The target is murein DD-endopeptidase MepS/murein LD-carboxypeptidase from Eubacteriales, possibly a single domain of it.

Target sequence: MWGAEGPNSFDCSGFTQYVFKKSVGVSIPRVSRDQSKFGQSVSRSNLQKGDLIFFDTDGSNNGYVSHVGIYMGGNQFIHASSSGKKVIISNMSSYYNSAFVNARRVL
Starting binder sequence: DIYEIILEVFKEIATIKDKKSFKKKSKIFKAIFKVAMEASGDKKKTKKLKKEIKKLLKKREKKF

The predicted pose of the binder on its target:
Amino acid sequence: MWGAEGPNSFDCSGFTQYVFKKSVGVSIPRVSRDQSKFGQSVSRSNLQKGDLIFFDTDGSNNGYVSHVGIYMGGNQFIHASSSGKKVIISNMSSYYNSAFVNARRVL
Amino acid sequence: DIYEIILEVFKEIATIKDKKSFKKKSKIFKAIFKVAMEASGDKKKTKKLKKEIKKLLKKREKKF
């Protein structure tokens, strides 16, 4: 499915969709905003490894979901960059804390 | 350092007492590991990590 260089292309929600399909055979929605409404709602304090975590990264600060990642524990999450060429781990630092919208548990 | 983070995640997964939860999280994070390691291109480090992860998960599975 993917070449030796990794995935040909991922946006943030395509990455999460791929992971859940390949791991447990669950098809989550294609778009991050729709993913933010799928599964069981999870509070910030109850985050567990594997939860989807959603952010408003477009600067509107109105809670409009524009980005998604997968919580890794330890205040960290894994996500695809906007170009889809890199999968990276980021800390829930001041920026991502401010951008946080909600979280969902698929499993 | 992505390799260290991934290994630490699997060490924590190996402490999960609920068999169902252990199996689900193992599957999800194996898929995440596969994607992250393909992007890295370091075959030796990937092979070593696969071996360590397999060892950790197998050890936990024996205890169920």
């Amino acid at each position: 499915m993917w070449g030796a260089e990794g995935p040909n292309s991922f946006d943030c929600s395509g990455f999460t969709q791929y992971v859940f399909k390949k791991s447990v055979g669950v098809s989550i929605p294609r778009v991050s905003r729709d993913q933010s409404k799928f599964g069981q709602s999870v509070s910030r304090s109850n985050l567990q490894k594997g939860d989807l975590i959603f952010f408003d990264t477009d600067g509107s600060n109105n809670g409009y979901v524009s980005h998604v990642g997968i919580y890794m524990g330890g205040n960290q999450f894994i996500h695809a960059s906007s170009s889809g060429k890199k999968v990276i781990i980021s800390n829930m630092s001041s920026y991502y804390n401010s951008a946080f919208v909600n979280a969902r548990r698929v499993l | 350092d992505i390799y260290e983070i991934i290994l630490e995640v699997f060490k924590e997964i190996a402490t999960i007492k609920d068999k169902k939860s252990f199996k689900k999280k193992s599957k999800i994070f194996k898929a995440i590991f596969k994607v992250a390691m393909e992007a890295s291109g370091d075959k030796k480090k990937t092979k070593k990590l696969k071996k360590e992860i397999k060892k950790l998960l197998k050890k936990r599975e024996k205890k169920f």

The structures and binding outcomes described here were all estimated by computation, and none has been measured.

Trial 1 tested p.Val9Arg, in the binder's first helix. Taken alone, this variant was predicted to bind the target more tightly than the starting design, so the mutation was kept. Val9 had rested against the target's Lys49. Arg9 kept that contact, reached the target's Met72 as well, and formed a hydrogen bond with its Gln76. Two positive charges now sat close together, Arg9 and Lys49, which is normally unfavorable. The longer side chain's extra contacts probably outweighed that cost.

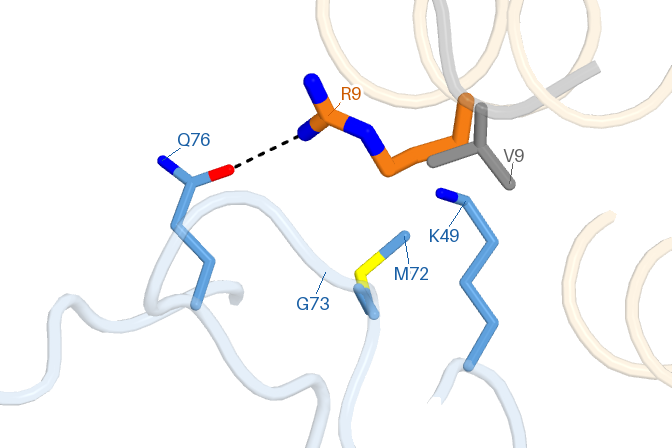
Close-up of p.Val9Arg, with the old side chain in gray, the new one in orange and the target's Lys49, Met72, Gly73 and Gln76 in blue. In every panel, a dashed line is a polar contact in that particular model; the text follows the consensus of the predictions, so the two can differ.

Trial 2 tested p.Lys25Ile, in the second helix. The predicted outcome for engagement of the target was an improvement, and the mutation joined p.Val9Arg in the best design so far. Lys25 had lain against the target's Lys49 and hydrogen-bonded to its backbone. Ile25 gave up the hydrogen bond but kept the packing. A nonpolar side chain may simply suit this spot better, since it can cover the carbon chain of Lys49 without burying a charge of its own.

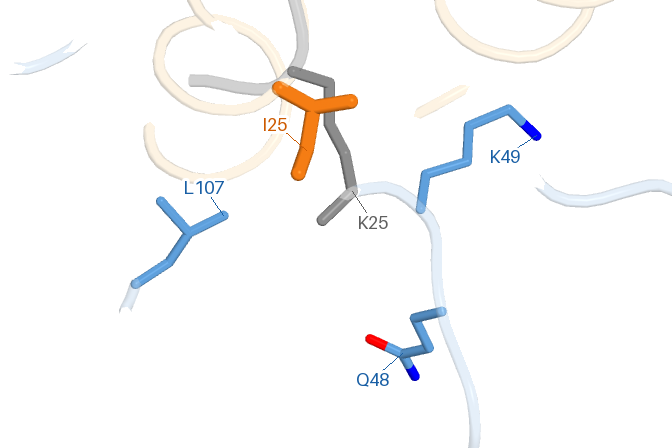
Close-up of p.Lys25Ile beside the target's Gln48, Lys49 and Leu107.

Trial 3 tested p.Lys27Gly, also in the second helix. Under this mutation, the computed affinity of the binder moved downward, and Lys27 was retained. Lys27 had packed against the target's Ser23 and Val24. Glycine has no side chain, so only a faint contact with Ser23 remained. The loss of that contact surface is the likely reason, and glycine also tends to loosen a helix.

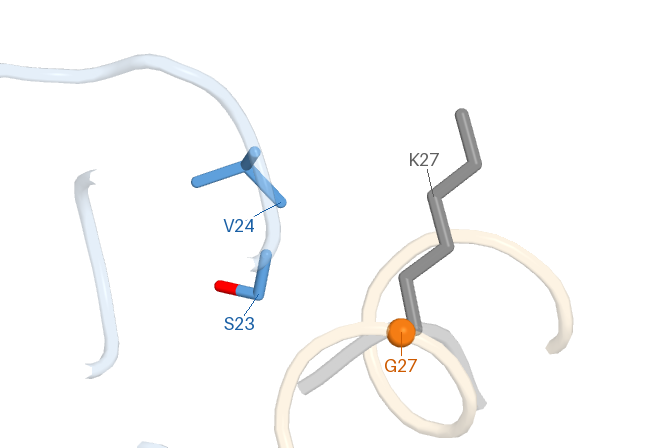
Close-up of p.Lys27Gly beside the target's Ser23 and Val24.

Trial 4 tested p.Ile5Gln, in the first helix. Taken alone, the variant was expected to bind the target less tightly than the best design so far, and it was dropped. Ile5 made only light contact with the target's Met72, Gln76 and Ile89, whereas Gln5 packed more firmly on Ile89. The contact list therefore does not explain the loss. One possibility is that a polar amide gains little beside a nonpolar residue such as Ile89.

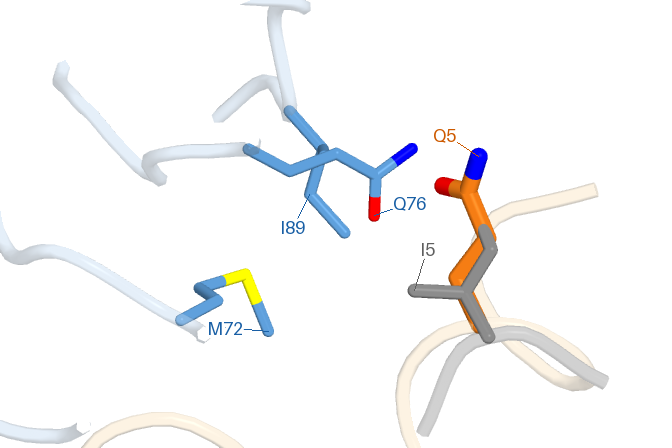
Close-up of p.Ile5Gln beside the target's Met72, Gln76 and Ile89.

Trial 5 combined p.Ile5Tyr, p.Lys27Arg, p.Phe29Tyr and p.Ala36Tyr. The modelled outcome for engagement of the target was a large loss, and none of the four was kept. Several new contacts did appear: Tyr5 hydrogen-bonded to the target's Gln76 and packed on Ile89, Tyr29 hydrogen-bonded to the backbone of Met72, and Tyr36 packed on Trp2 and Ile78. Arg27 held the same neighbors as Lys27, Ser23 and Val24. Meanwhile Arg9 lost its contacts with Lys49, Met72 and Gln76. That loss may have mattered most, but the trial cannot say which mutation was to blame.

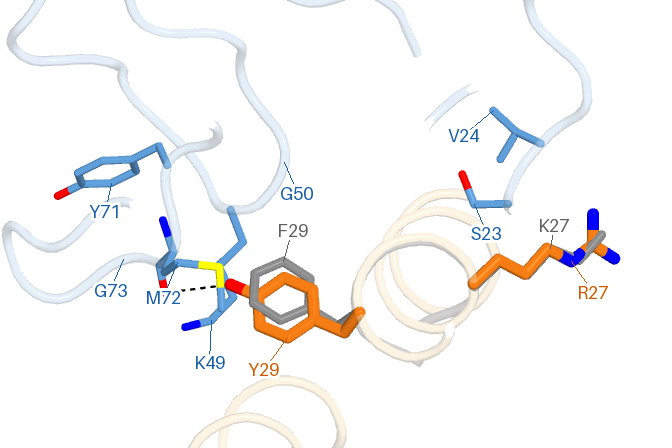
Close-up of p.Phe29Tyr and p.Lys27Arg beside the target's Ser23, Val24, Lys49, Gly50, Tyr71, Met72 and Gly73.

Trial 6 combined p.Arg9Ala, p.Glu12Lys, p.Ile28Leu and p.Ile32Tyr. Under these mutations, the predicted affinity of the binder moved sharply downward, and all four were dropped. Before the change, Arg9 touched Lys49, Met72 and Gln76 on the target, Glu12 formed a salt bridge with Lys49, Ile28 packed on Phe20 and Leu107, and Ile32 packed on Ile78. Afterwards, the model could not place any of the four new residues reliably against the target. Putting Lys12 where Glu12 had paired with Lys49 swaps attraction for repulsion, a plausible contributor, though the other three changes cannot be separated from it.

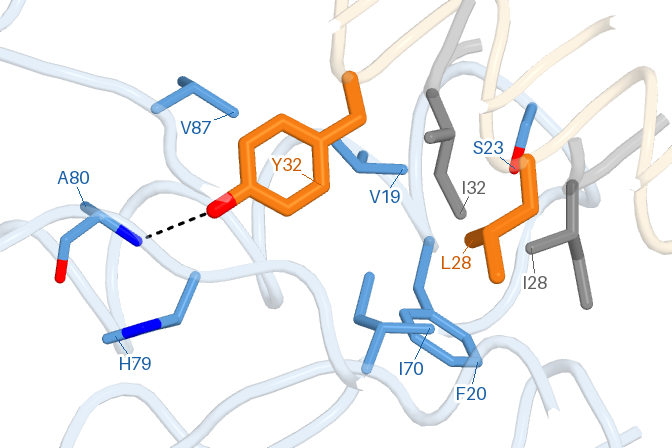
Close-up of p.Ile28Leu and p.Ile32Tyr beside the target's Val19, Phe20, Ser23, Ile70, His79, Ala80 and Val87.

Trial 7 tested p.Ile5Ser. Taken alone, the variant was predicted to bind the target less tightly than the best design so far, so Ile5 stayed. The light contacts of Ile5 with the target's Met72, Gln76 and Ile89 shrank to light contacts with Gln76 and Ile89 only. Serine is both smaller and more polar than isoleucine, and so probably covers this nonpolar patch less well.

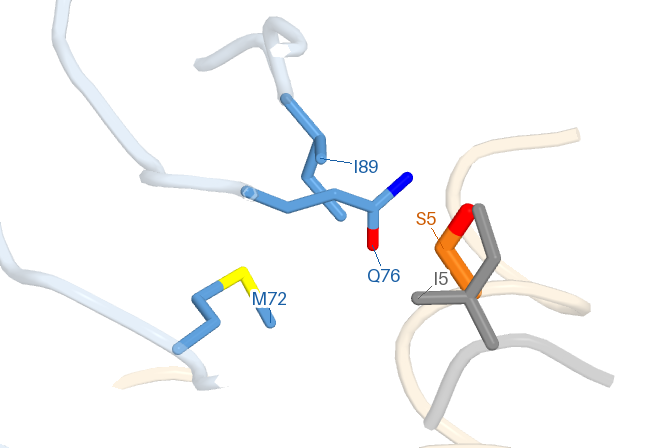
Close-up of p.Ile5Ser beside the target's Met72, Gln76 and Ile89.

Trial 8 tested p.Phe29Met, in the second helix. The computed outcome for engagement of the target was a loss, and Phe29 was retained. Both side chains packed on the target's Lys49 and Met72, so the direct contacts looked alike. Elsewhere, the binder's Ala39 lost its contact with Val87. Methionine is nonpolar but lacks an aromatic ring, and a flat, rigid ring may fill this place better than a flexible chain.

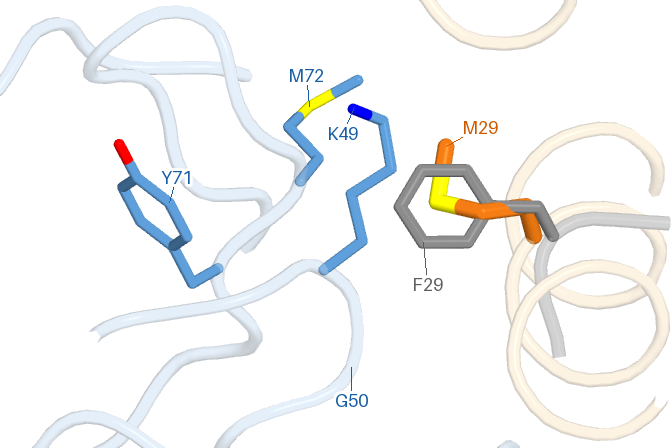
Close-up of p.Phe29Met beside the target's Lys49, Gly50, Tyr71 and Met72.

Trial 9 tested p.Glu12Gln, in the first helix. Under this mutation, the expected affinity of the binder moved downward, and Glu12 was kept. Glu12 had packed on the target's Lys49 and formed a salt bridge with it. Gln12 is nearly the same size and still packed there, but with a hydrogen bond in place of the salt bridge. Arg9 shifted too, leaving Lys49 and hydrogen-bonding to the backbones of Met72 and Gly73. The simplest inference is that the negative charge opposite Lys49 was worth having.

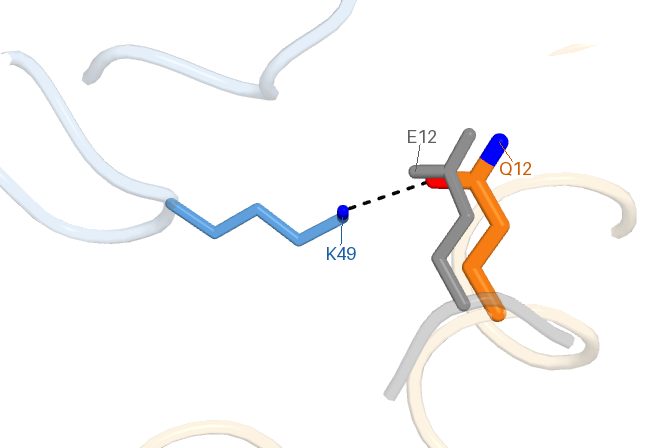
Close-up of p.Glu12Gln beside the target's Lys49.

Trial 10 tested p.Ile13Gln, one position further along the first helix. Taken alone, the variant was predicted to bind the target much less tightly than the best design so far, and it was dropped. Ile13 had packed on the target's Lys49, which Gln13 scarcely touched. Glu12 also lost its packing on Lys49, while the contact of Arg9 with that lysine was reduced to a hydrogen bond from the arginine's backbone. A polar side chain here probably gives up useful nonpolar cover over the lysine's carbon chain.

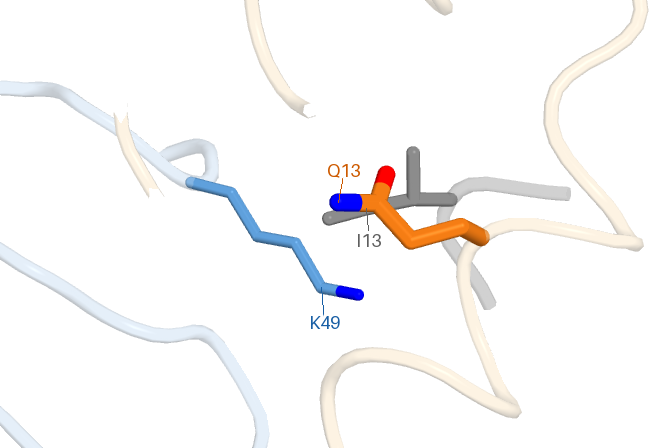
Close-up of p.Ile13Gln beside the target's Lys49.

Trial 11 tested p.Ile5Leu. The modelled outcome for engagement of the target was a large loss, and Ile5 stayed again. Leu5 packed on the target's Ile89, a firmer contact than Ile5 had made, but Arg9 lost its packing on Lys49 and Ala39 lost Val87. Leucine is as nonpolar as isoleucine and has the same number of atoms, so neither polarity nor size accounts for this result. The different branching of the side chain may matter, but the contacts do not settle it.

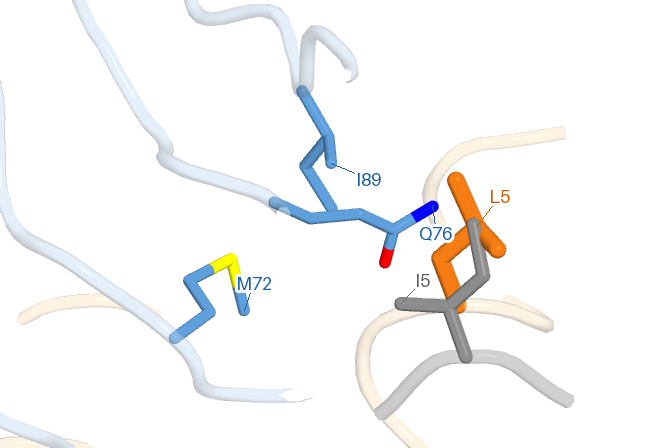
Close-up of p.Ile5Leu beside the target's Met72, Gln76 and Ile89.

Trial 12 tested p.Ile13Trp. Under this mutation, the predicted affinity of the binder moved sharply downward, and Ile13 was retained. Trp13 kept the contact with the target's Lys49 and added one with Met72. In exchange, Arg9 and Glu12 both lost their packing on Lys49. Tryptophan is much bulkier than isoleucine, and it may have crowded out these neighbors.

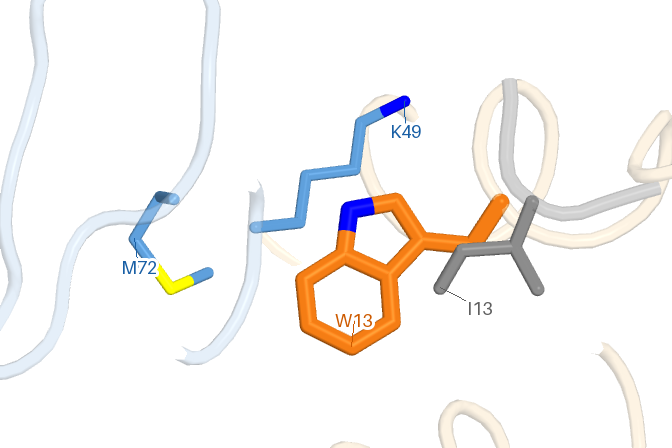
Close-up of p.Ile13Trp beside the target's Lys49 and Met72.

Trial 13 tested p.Phe29Trp. Taken alone, the variant was expected to bind the target far less tightly than the best design so far, and it was dropped. Phe29 had packed on the target's Lys49 and Met72. Trp29 kept Met72, gained Ile78 and lost Lys49, and the binder's Arg9, Ile13 and Ile25 lost their packing on Lys49 as well. Tryptophan is aromatic like phenylalanine, so its extra bulk is the likelier problem.

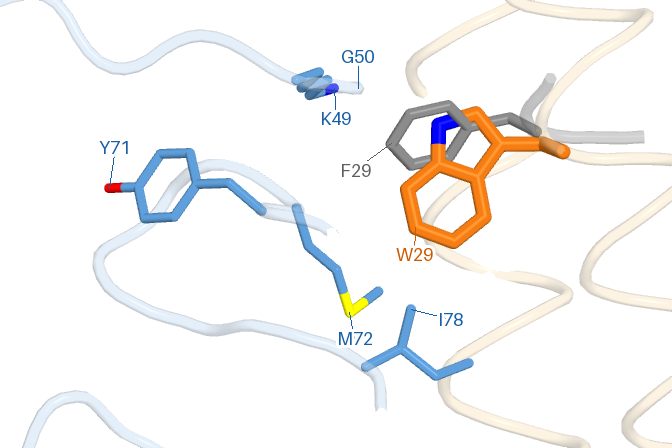
Close-up of p.Phe29Trp beside the target's Lys49, Gly50, Tyr71, Met72 and Ile78.

Trial 14 combined p.Lys24Ile, p.Ala31Val, p.Val35Ile and p.Ala39Gln, all in the second helix. The computed outcome for engagement of the target was an improvement, and all four were carried forward. Ile24 packed on the target's Leu107, as Lys24 had. Val31 packed on Val19, Lys22 and Ser23, where Ala31 had made only slight contact with Val19 and Ser23. Ile35 added Phe10 to the existing neighbors Phe15, Tyr18 and Val87. Gln39 kept Val87, reached Lys86 and hydrogen-bonded to the backbone of Val87. Larger side chains filling more of the surface may explain the gain, but the four were never tested apart.

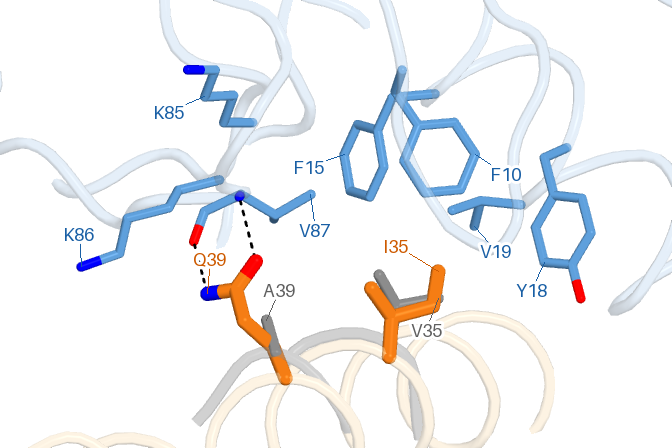
Close-up of p.Val35Ile and p.Ala39Gln beside the target's Phe10, Phe15, Tyr18, Val19, Lys85, Lys86 and Val87.

Trial 15 combined p.Arg9Gln, p.Lys27Glu, p.Phe29Leu and p.Ile32Val. Under these mutations, the modelled affinity of the binder moved sharply downward, and none was kept. Gln9 hydrogen-bonded to the target's Lys49 and to the backbone of Met72, but lost Gln76. Glu27 kept Ser23 and lost Val24. Leu29 only grazed Met72, where Phe29 had packed on both Lys49 and Met72. Val32 exchanged Ile70 for Val19 and kept Ile78. The thinner contact at position 29 is a reasonable suspect, though the trial does not isolate it.

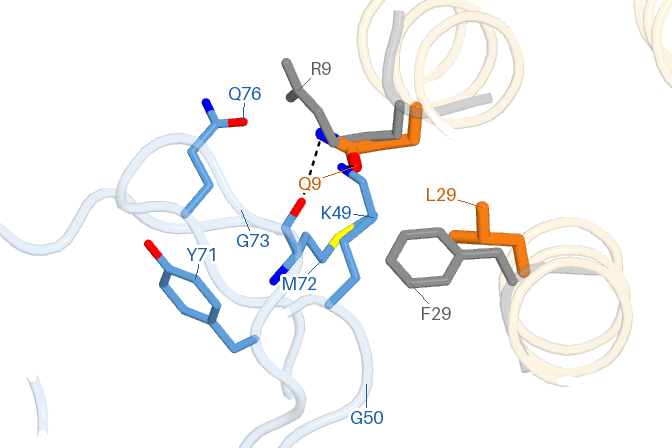
Close-up of p.Arg9Gln and p.Phe29Leu beside the target's Lys49, Gly50, Tyr71, Met72, Gly73 and Gln76.

Trial 16 tested p.Glu12Asp. Taken alone, the variant was predicted to bind the target less tightly than the best design so far, and Glu12 stayed. Asp12 still packed on the target's Lys49, but the salt bridge was gone, and Arg9 lost its packing on the same lysine. Aspartate carries the same charge on a shorter side chain, so it may not have reached far enough to pair with Lys49.

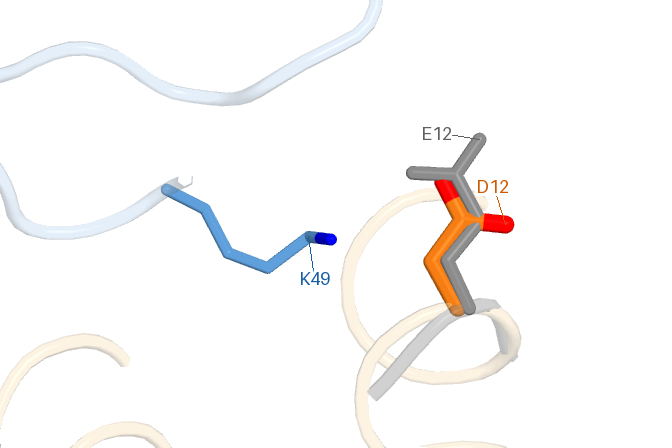
Close-up of p.Glu12Asp beside the target's Lys49.

Trial 17 returned to p.Ile5Gln, now in the design carrying the four mutations of trial 14. The predicted outcome for engagement of the target was a loss, and the mutation was dropped. Here Ile5 packed on the target's Ile89. Gln5 did the same and added a hydrogen bond to Gln76, so the listed contacts again fail to explain the result. The cost of placing a polar group beside Ile89 remains a possible reason.

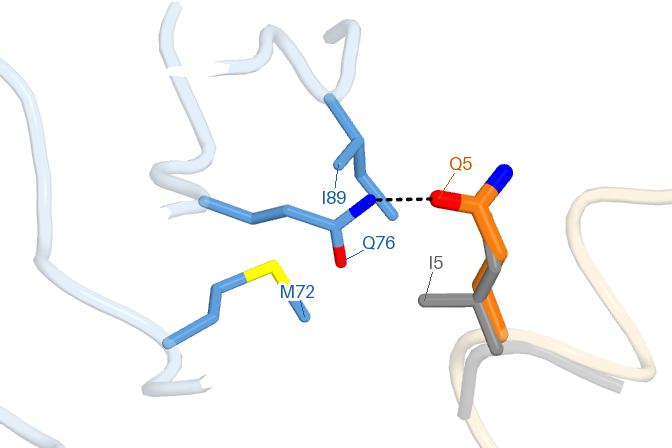
Close-up of p.Ile5Gln in the updated design, beside the target's Met72, Gln76 and Ile89.

Trial 18 combined p.Ile2Asp, p.Ile5Tyr, p.Arg9Glu and p.Phe29Leu. Under these mutations, the computed affinity of the binder moved sharply downward, and all four were dropped. Asp2 exchanged packing on the target's Ile89 for a salt bridge with Lys86. Tyr5 packed on Ile78, Ile88 and Ile89 and hydrogen-bonded to the backbone of Val87. Glu9 packed on Ile89, having lost Lys49, Met72 and Gln76, and Leu29 kept Met72 but not Lys49. Glu12 also lost its packing on Lys49. The weakened grip around Lys49 may explain the result, but no single mutation can be blamed.

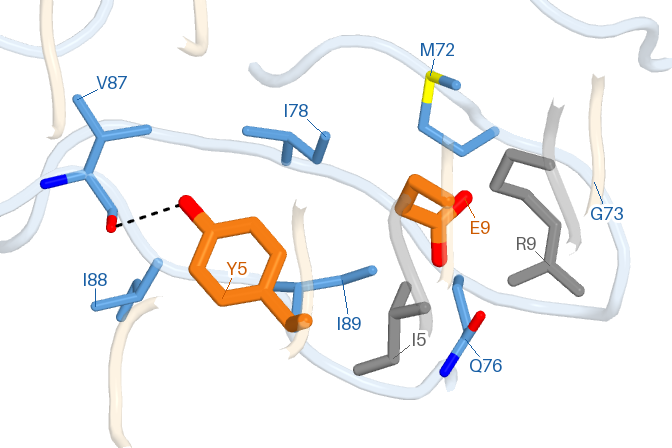
Close-up of p.Arg9Glu and p.Ile5Tyr beside the target's Met72, Gly73, Gln76, Ile78, Val87, Ile88 and Ile89.

Trial 19 tested p.Ile25Glu. Taken alone, the variant was expected to bind the target less tightly than the best design so far, and Ile25 was retained. Ile25 had packed on the target's Lys49, which Glu25 hardly met despite its opposite charge. Arg9 gained a hydrogen bond to the backbone of Met72, and Ile28 gained packing on Ser23, evidently without making up the difference. As with the earlier lysine, a charged side chain seems to suit this position less well than a nonpolar one.

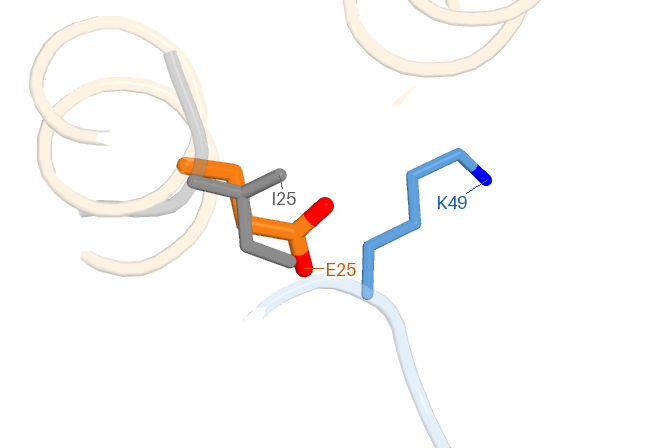
Close-up of p.Ile25Glu beside the target's Lys49.

The best design overall was therefore the one from trial 14, carrying p.Val9Arg, p.Lys24Ile, p.Lys25Ile, p.Ala31Val, p.Val35Ile and p.Ala39Gln. It was predicted to bind far better than the starting design.

Final binder sequence: DIYEIILERFKEIATIKDKKSFKIISKIFKVIFKIAMEQSGDKKKTKKLKKEIKKLLKKREKKF

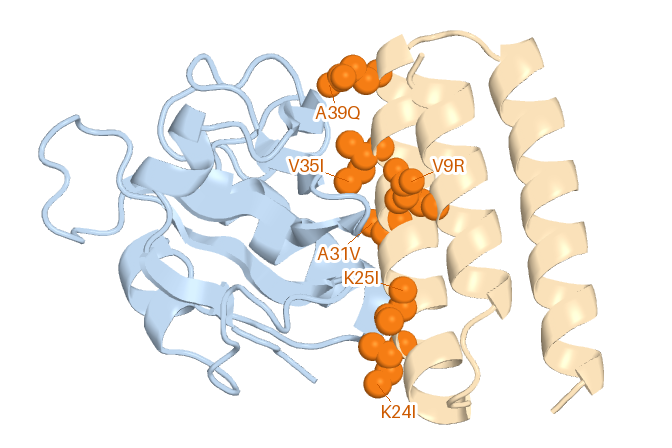
The whole final complex, with the target in pale blue, the binder in pale orange and the side chains that differ from the start shown as orange spheres.

The predictions favor a binder that surrounds the target's Lys49 with mixed chemistry. Glutamate at position 12 supplies the matching charge, and both a neutral and a shorter replacement were predicted to be worse. Isoleucine at positions 13 and 25 gives nonpolar cover; glutamine or tryptophan at 13, and lysine or glutamate at 25, ranked lower. Phenylalanine at 29 covers Lys49 and Met72 better than methionine or tryptophan. Arginine at 9 beat valine, adding contacts with Met72 and Gln76; alanine, glutamine and glutamate appeared there only within losing groups.

Near the target's Ile89, isoleucine at position 5 was favored over glutamine, serine and even leucine, for reasons the contacts leave partly open. Position 27 needs a real side chain to cover Ser23 and Val24, and lysine outranked glycine. Along the rest of the second helix, isoleucine at 24 and 35, valine at 31 and glutamine at 39 were favored as a set, meeting Leu107, the Phe10, Phe15 and Tyr18 patch, Val19 and Val87. Their separate shares are unknown.

What the predictions advise against is polar substitution at the nonpolar positions 5, 13 and 25, extra bulk at 13 and 29, and any loss of the negative charge or its reach at 12. They also caution that a new hydrogen bond or a longer list of contacts does not by itself signal a better binder, particularly when neighboring residues lose their hold on Lys49.